# Tracing a minibinder's contacts with RsbW

A tyrosine, able both to pack against hydrocarbon and to form hydrogen bonds, stood out among the leucines and acidic residues of this site on the archaeal serine-protein kinase RsbW.

Target sequence: MVVMTMDVLENEQEITVVATMEQIPFISDFIEGLMSFVGFDLQKILEVQLAAEEACTNVAKYAYPGKDGMIHIVAKVSGDRLDLTIEDWGIPFNPTAHTVALSQASAEDRPIGGLGIHLIRNYVDGMFFEFCDGKNALTLVKNRN

Starting minibinder, 63 residues: MPVFSSEEVIELFREILKDPDPEELAEIFEELVELFEERGMEEGAEVARRVLERIENYIERHQ

In silico complex, binder last:
């Protein structure tokens, strides 16, 4: 008898994809499946998907110039709290740094075009960045309540 | 009508996303795509299209 139980999903789940734009829908599906399963409402699922997609887009575009790289996603649920950690092994890049906010040359600097950074910052309850041992790690925190 | 700032778009989406009915949300985001395209707000239109796609996937999975 094969029974998939929810206990396997309560501590930690993870995926790894190639760091390309075409793989981002797999990340969004992973997030929706986990968050729906543990009982997040639609608003919170969509907000986390938007924030994570913007973070992963930044990795796909900037972390691995001229080569293929990976995005690793770790989702940890404890109680009402989701910690979603987005990892890459590319060029060190802190998406929360003031330098990213000062760029004037990208489409993201137009009056409406800054949504990526604003989506990440405004749609999660916490955001933490660490670069250690060649790994960028951005943790997004979302509470169910 | 003036172009929305990034902050105004984010607040607009947050208010709309409070609606728990995914089919109503999809209709609203369809209208937002048209509004943003009409006003030349292409980045907002693109985000609204992505949100619409995620809502449609959600509806499909929860039928």
């Amino acid at each position: 008898m094969v029974v998939m139980t929810m206990d396997v999903l309560e501590n930690e789940q993870e995926i790894t994809v190639v760091a390309t734009m075409e793989q981002i829908p797999f990340i969004s599906d992973f997030i929706e499946g986990l968050m729906s399963f543990v009982g997040f409402d639609l608003q919170k699922i969509l907000e986390v998907q938007l924030a994570a997609e913007e973070a992963c887009t930044n990795v796909a575009k900037y972390a691995y110039p001229g080569k293929d790289g990976m995005i690793h996603i770790v989702a940890k649920v404890s109680g009402d709290r989701l910690d979603l950690t987005i990892e890459d092994w590319g060029i060190p890049f802190n998406p929360t740094a003031h330098t990213v906010a000062l760029s004037q040359a990208s489409a993201e600097d137009r009056p409406i075009g800054g949504l990526g950074i604003h989506l990440i910052r405004n749609y999660v309850d916490g955001m933490f960045f660490e670069f250690c041992d060649g790994k960028n790690a951005l943790t997004l925190v979302k509470n169910r309540n | 009508m003036p172009v929305f700032s990034s902050e105004e778009v984010i607040e607009l989406f947050r208010e709309i996303l409070k609606d728990p009915d995914p089919e109503e949300l999809a209709e609203i985001f369809e209208e937002l795509v048209e509004l943003f395209e009409e006003r030349g707000m292409e980045e907002g239109a693109e985000v609204a299209r992505r949100v619409l796609e995620r809502i449609e996937n959600y509806i499909e999975r929860h039928q």

Binder helix 1 lay against target Leu115, His118, Leu119, Asn122 and that tyrosine, Tyr123. Helix 2 touched target Leu42, while helix 3 crossed target Leu46 and Leu50 and paired arginines with acidic side chains. Below, residues belong to the binder unless marked as the target's.

All structures and substitution effects were computed predictions, not measurements. Each round was compared with the reference, the best design up to then.

## Round 1: Phe13 to Met, Arg54 to Glu

In the Met13/Glu54 variant, the predicted hold on the target was far weaker. On helix 3, Arg54 had hydrogen-bonded to target Ser28 and formed a salt bridge with target Glu53, while Phe13 on helix 1 only grazed target Tyr123. No reliable pose emerged, but placing one acid beside another plausibly caused repulsion.

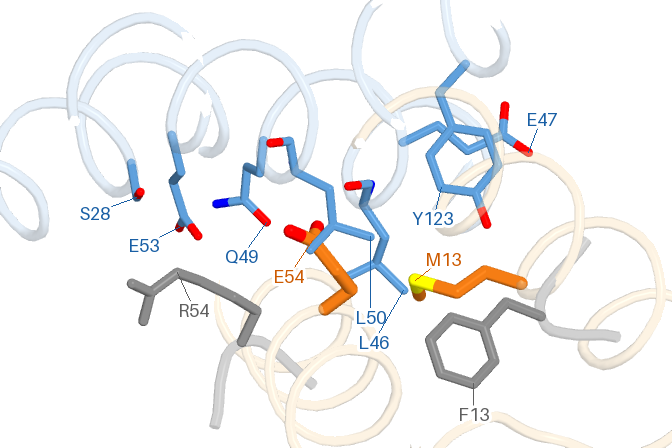
Arg54 to Glu and Phe13 to Met overlaid on the reference pose, with old side chains gray, new ones orange and target residues, including Glu53 and Tyr123, blue. In every panel, a dashed line is a polar contact in that particular model; the description keeps to bonds found in a majority of the models.

## Round 2: Phe4 to Tyr, Lys18 to Asn

The Tyr4/Asn18 form was predicted to grip less tightly. Loop position 4 made no lasting contact either way, and Asn18 on helix 1 gained a hydrogen bond to target Gln43. The contacts did not explain the decline.

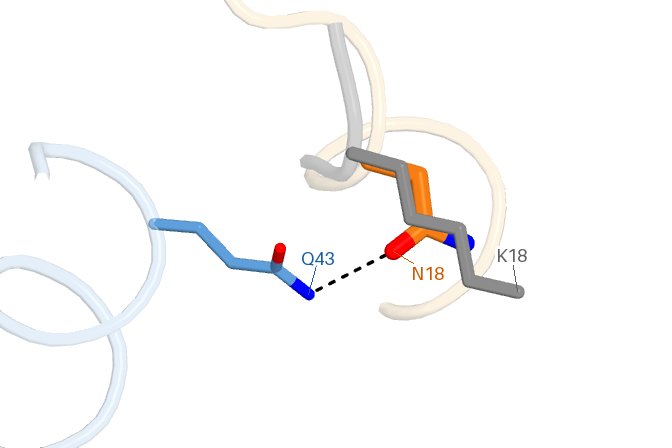
Lys18 to Asn beside target Gln43.

## Round 3: Ile10 to Asp, Glu43 to Asn, Arg61 to His

These substitutions appeared to compromise modelled binding severely, leaving the pose uncertain. Ile10 had nestled among target Leu115, Leu119 and Tyr123, where burying a charge would probably be costly. Glu43's contact with target Leu115 and Arg61's salt bridges to target Asp29 and Glu32 were also at stake.

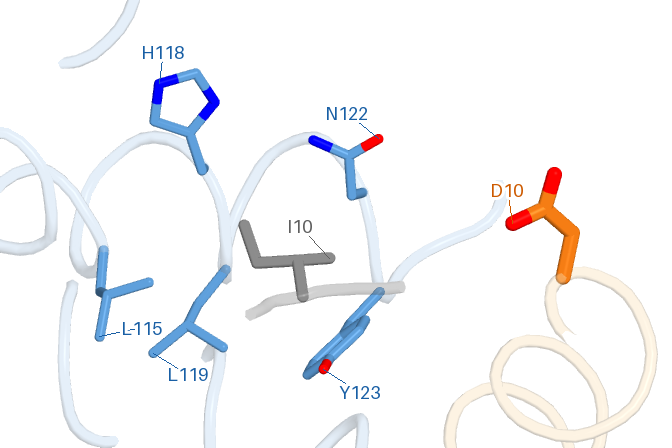
Ile10 to Asp on the reference pose, near target Leu119 and Tyr123.

## Round 4: Ile10 to Val, Ile55 to Leu

The Val10/Leu55 variant's predicted binding was judged better, and it replaced the starting design as the reference. The smaller Val10 let go of target Leu115 but kept its other partners, while Leu55 on helix 3 still met target Leu46. Ser6 gained contacts with target Leu115, and Arg14 with target Tyr123, suggesting that helix 1 had settled differently.

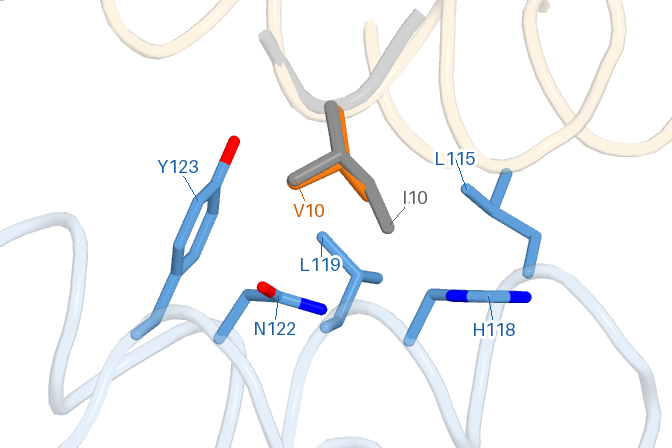
Ile10 to Val among target Leu115, His118, Leu119 and Tyr123.

## Round 5: Phe13 to Leu, Leu55 to Val

In the Leu13/Val55 variant, the computed hold was stronger, and both substitutions were kept. Leu13 still brushed target Tyr123, and Val55 still rested on target Leu46. Elsewhere, Leu25 regained target Leu42 and Arg61 packed against target Asp29. Smaller hydrophobic side chains may have let the helices seat better.

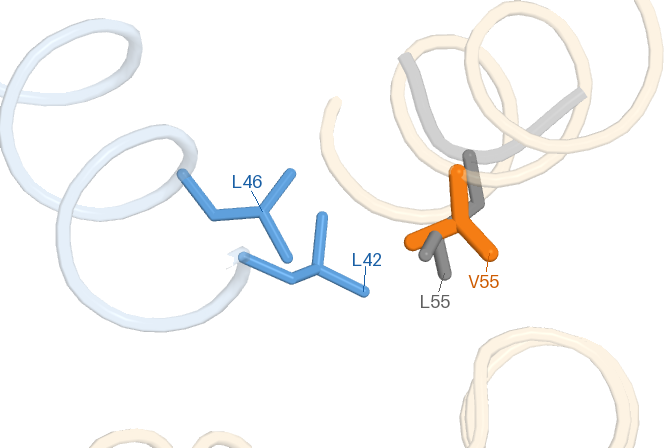
Leu55 to Val near target Leu42 and Leu46.

## Round 6: Leu13 to Ser, Arg14 to His

The Ser13/His14 form was predicted to grip far less tightly. Ser13 hydrogen-bonded to target Tyr123, but position 14 traded target Asn122 and Tyr123 for target Gln43 and Glu47, and Ser6 lost target Leu115 and His118. New hydrogen bonds apparently could not repay the lost packing along helix 1.

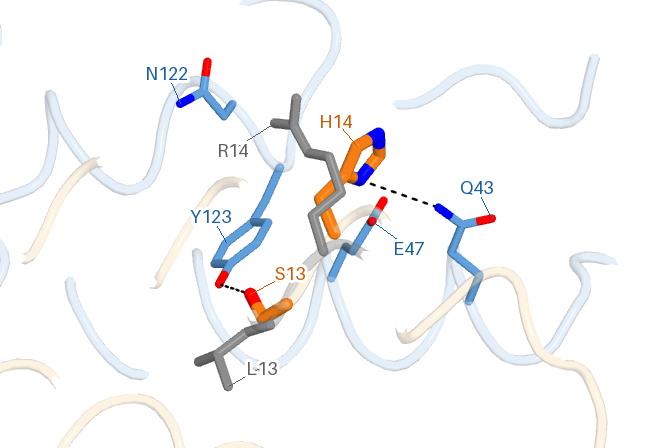
Arg14 to His and Leu13 to Ser with target Gln43, Glu47, Asn122 and Tyr123.

## Round 7: Glu7 to Ile, Pro22 to Met, Glu43 to His

This trio appeared to compromise predicted binding badly. Glu7 had skimmed target His118, Pro22 on helix 2 had touched target Leu42, and Glu43 had leaned on target Leu115. With all three helices altered and no dependable pose, the cause remained unclear.

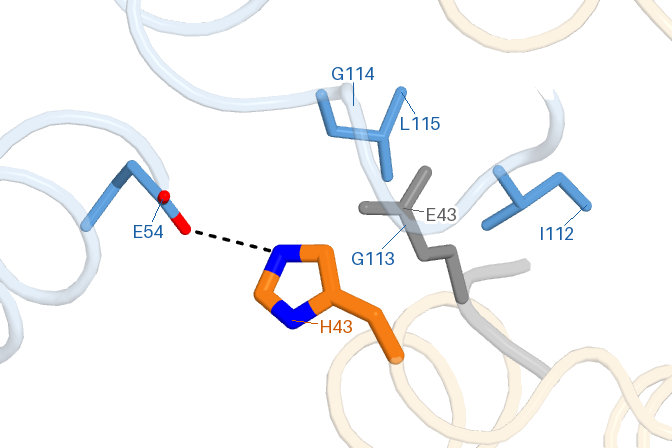
Glu43 to His near target Gly114 and Leu115.

## Round 8: Pro20 to Ser, Arg50 to His

The Ser20/His50 variant's computed binding was judged far worse. Arg50 on helix 3 had bridged target Glu53 and Glu54, whereas histidine, shorter and mostly neutral, scarcely reached the former. Lost charge pairing was a likely cause, although loop position 20 also lost its rigid proline and a faint contact with target Leu42.

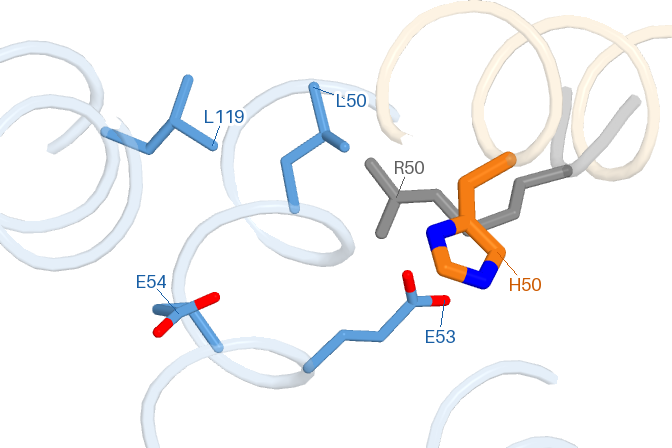
Arg50 to His beside target Glu53 and Glu54.

## Round 9: Ser6 to Leu, Glu7 to Phe, Arg54 to Gly

In this triple variant, the predicted hold was far weaker. Leu6 lacked serine's hydrogen bond to the backbone of target Leu115, and Phe7 found no steady partner. Gly54 gave up the salt bridge to target Glu53 and, being flexible, may have loosened helix 3.

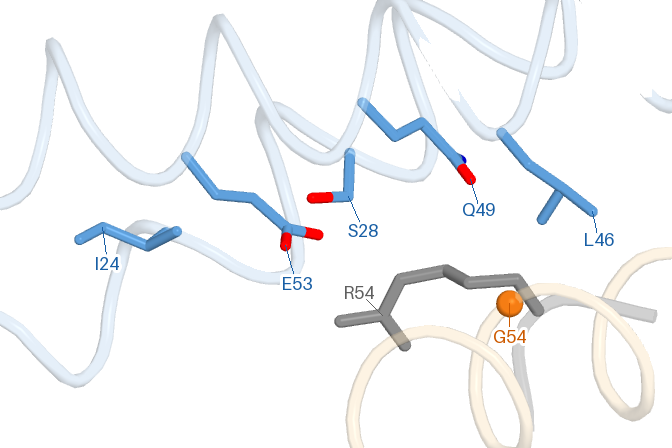
Arg54 to Gly near target Ser28, Gln49 and Glu53.

## Round 10: Leu17 to Lys, Lys18 to Arg

The Lys17/Arg18 form was expected to grip far less tightly and could not be placed reliably. Leu17 on helix 1 had covered target Leu46, while Lys18 hardly reached target Gln43. Putting a charge against leucine seemed the likelier problem, though neither substitution was tested alone.

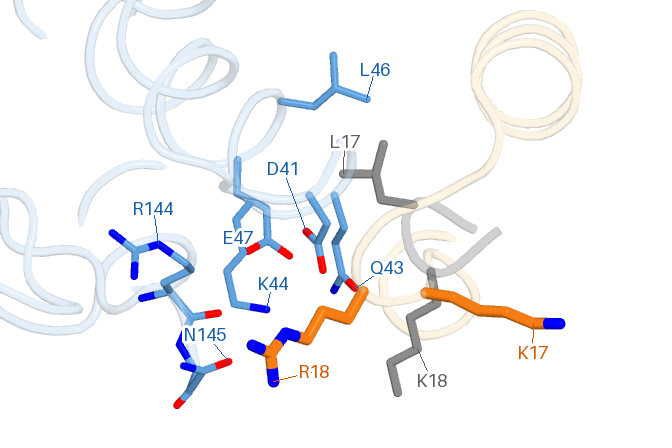
Leu17 to Lys and Lys18 to Arg on the reference pose, near target Gln43 and Leu46.

## Round 11: Arg14 to Glu, His62 to Arg

Glu14 with Arg62 appeared to compromise modelled binding heavily, and no clear pose formed. Arg14 had packed and hydrogen-bonded with target Asn122 and Tyr123, whereas loop residue His62 merely skirted target Glu32 and Ser36. Glu14 may have forfeited arginine's contacts and repelled target Glu47.

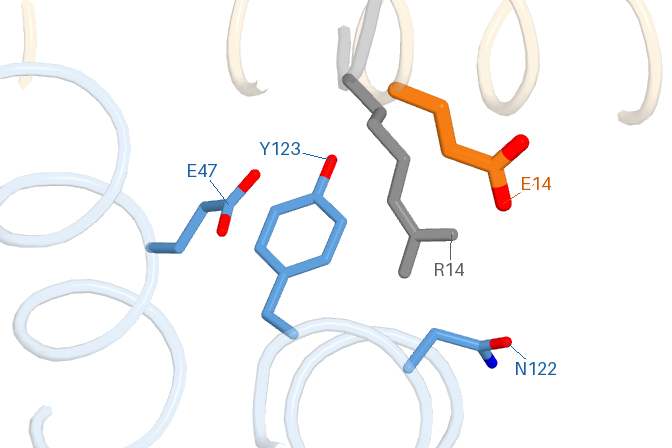
Arg14 to Glu on the reference pose, near target Glu47, Asn122 and Tyr123.

## Round 12: Leu17 to Met, Arg54 to His, Arg61 to His

The Met17/His54/His61 variant's predicted binding was judged better, making it the reference. Long, flexible Met17 kept target Leu46 and also reached target Leu50 and Tyr123. His54 and His61 replaced salt bridges with hydrogen bonds to target Glu53 and Glu32, respectively.

Val47 and Arg50 also gained packing against target Leu50, although Val10 lost target Leu119, and Ser6 and Arg14 each lost a hydrogen bond. Fuller coverage of the target's Leu50 plausibly helped, but no single substitution could be credited.

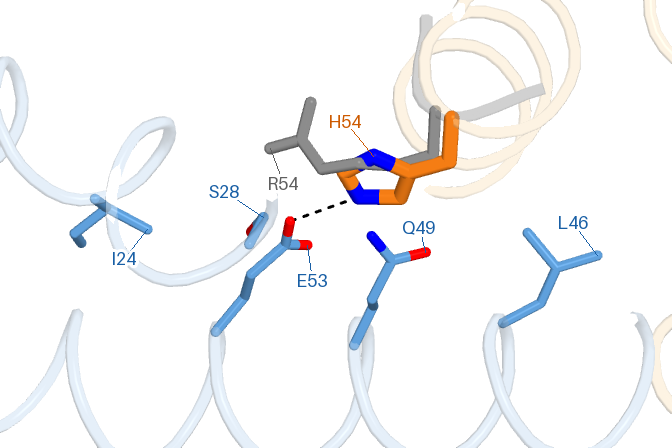
Arg54 to His beside target Gln49 and Glu53.

## Round 13: Val9 to Ala, His54 to Tyr, Tyr58 to Thr

In this variant, the computed hold was far weaker and the pose unresolved. Val9 had contacted target Leu115, and Tyr58 had lain across target Glu32 and Leu42. Shrinking both probably removed packing, while the bulkier Tyr54 may have disrupted the hydrogen bond to target Glu53.

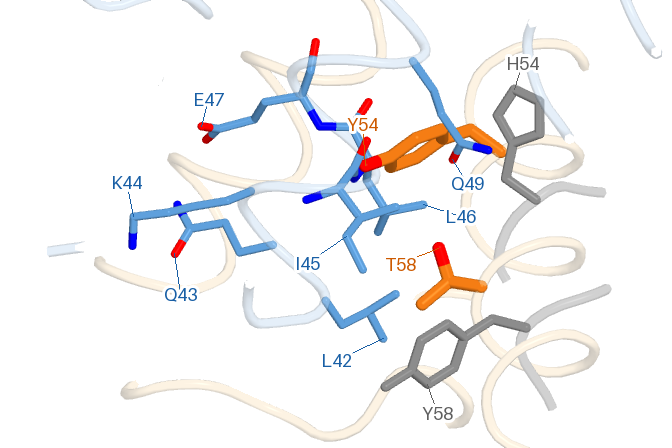
His54 to Tyr and Tyr58 to Thr on the reference pose, near target Leu42 and Gln49.

## Round 14: Met17 to Lys, Glu43 to Gln

The Lys17/Gln43 form was predicted to grip far less tightly, with no trustworthy pose. Lysine resembles methionine in reach, but its charge probably suited target Leu46, Leu50 and Tyr123 poorly, echoing round 10. Neutralizing Glu43 beside target Leu115 may also have mattered.

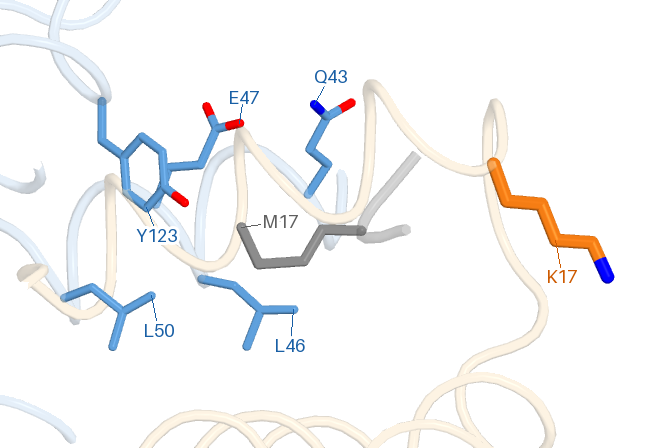
Met17 to Lys on the reference pose, near target Leu46, Leu50 and Tyr123.

## Round 15: Ser6 to Asp, Met17 to Ile

Asp6 with Ile17 appeared to compromise predicted binding. Asp6 kept serine's packing but lost its hydrogen bond to the backbone of target Gly114. Ile17 retained target Leu46 but exchanged target Leu50 and Tyr123 for target Gln43 and Glu47, suggesting that a shorter, branched side chain could not span the hydrophobic patch.

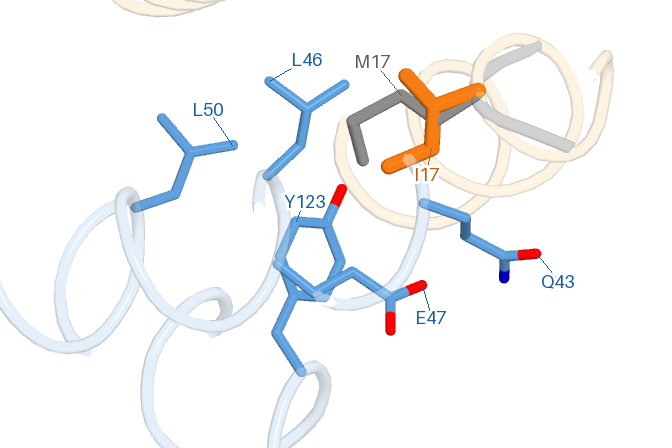
Met17 to Ile among target Gln43, Leu46, Leu50 and Tyr123.

## Round 16: Val9 to Tyr, Leu25 to Glu, Arg50 to Lys

This variant's computed binding was judged far worse, and its placement was uncertain. Tyr9 may have crowded target Leu115, and Glu25 put a charge where leucine had met target Leu42. Lys50 stayed positive but lacked the forked tip with which arginine could engage target Glu53 and Glu54 together.

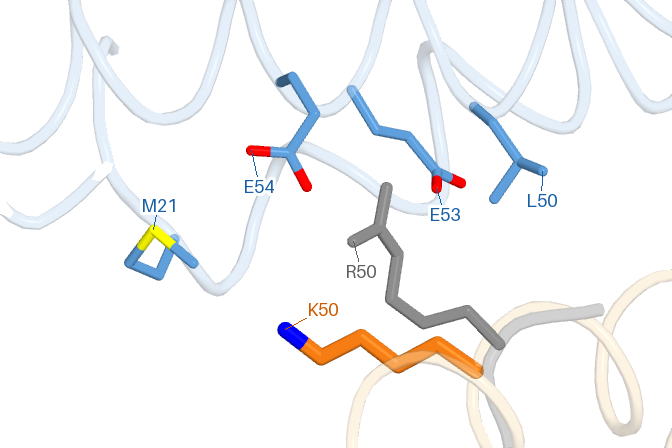
Arg50 to Lys on the reference pose, near target Glu53 and Glu54.

## Round 17: Glu43 to Pro, Tyr58 to Leu

In the Pro43/Leu58 variant, the predicted hold was far weaker, without a credible pose. Proline may have distorted helix 3 where Glu43 had met target Leu115, while leucine lacked the broad ring that had covered target Glu32 and Leu42.

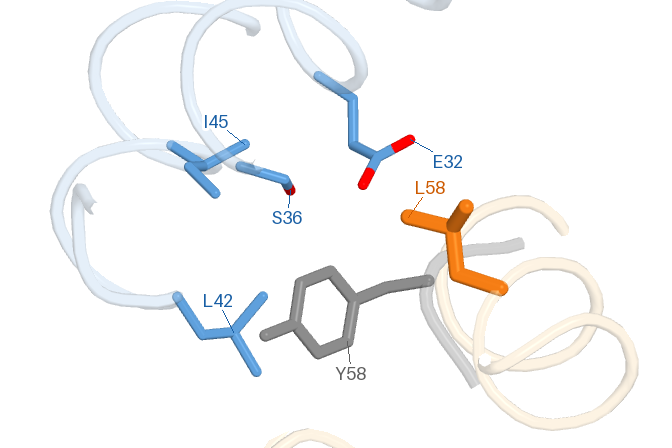
Tyr58 to Leu on the reference pose, near target Glu32 and Leu42.

## Round 18: Leu13 to Lys, Met17 to Gln

The Lys13/Gln17 form was expected to grip far less tightly, and no convincing complex emerged. Both substitutions made helix 1 more polar near target Tyr123. Glutamine's amide was probably a poor replacement for methionine against target Leu46 and Leu50, and Lys13 may have disturbed the binder's own packing.

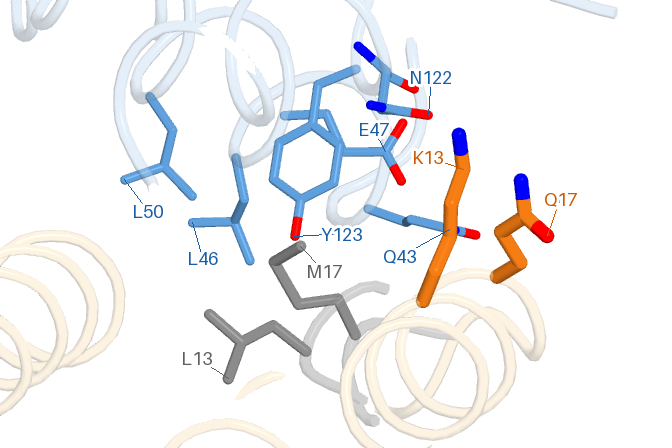
Met17 to Gln and Leu13 to Lys on the reference pose, near target Leu46, Leu50 and Tyr123.

## Round 19: Arg14 to Lys, His54 to Tyr

Lys14 with Tyr54 appeared to compromise modelled binding severely, leaving no reliable pose. Lysine preserved the charge but perhaps not arginine's fit against target Asn122 and Tyr123. As in round 13, tyrosine may have been too large for histidine's place beside target Gln49 and Glu53.

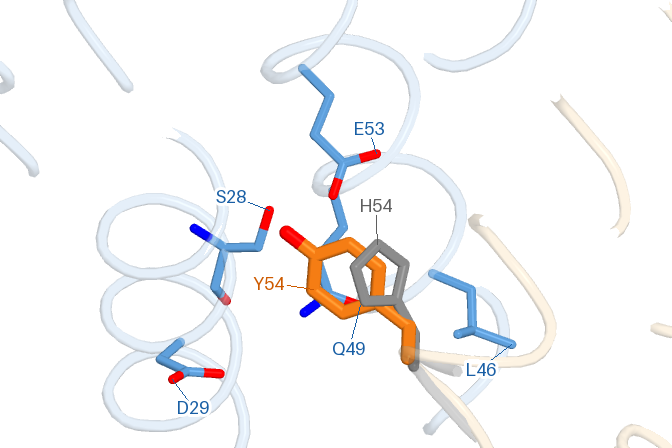
His54 to Tyr on the reference pose, near target Gln49 and Glu53.

## The final design

The round 12 design was the best overall, with far better predicted binding than the start and a confidently modelled interface. It carried Ile10 to Val, Phe13 to Leu, Leu17 to Met, Arg54 to His, Ile55 to Val and Arg61 to His.

Final sequence: MPVFSSEEVVELLREIMKDPDPEELAEIFEELVELFEERGMEEGAEVARRVLEHVENYIEHHQ

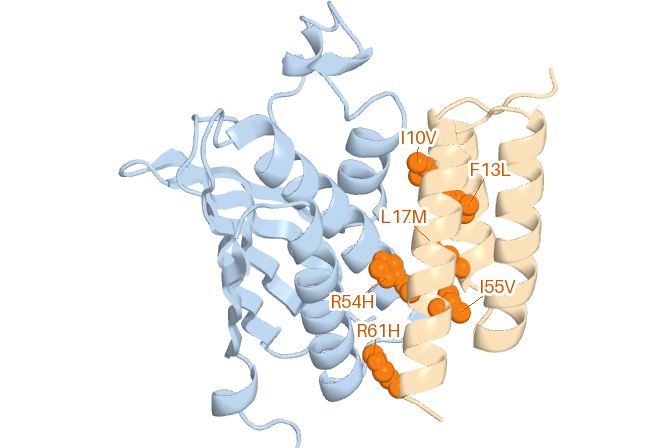
The final complex, with the target pale blue, the binder pale orange and side chains that differ from the start as orange spheres.

## What RsbW wanted from a binder

The predictions favored a hydrophobic center: Met17 spanning target Leu46, Leu50 and Tyr123, compact valines at 9, 10, 47, 51 and 55, and Leu13 alongside. Leu25 and Tyr58 covered target Leu42.

Around that center, they favored Ser6 and Arg14 hydrogen-bonding to the target backbone at Gly114 and Asn122, and Arg50 pairing with target Glu53 and Glu54. At 54 and 61, hydrogen-bonding histidines sufficed for target Glu53 and Glu32.

They disfavored designs with charged or polar residues at 10, 13, 17 or 25, with glutamate, glycine or tyrosine at 54, or with replacements for Ser6, Val9, Arg14, Glu43, Arg50 or Tyr58. Because every round combined substitutions, each of these preferences remained an inference.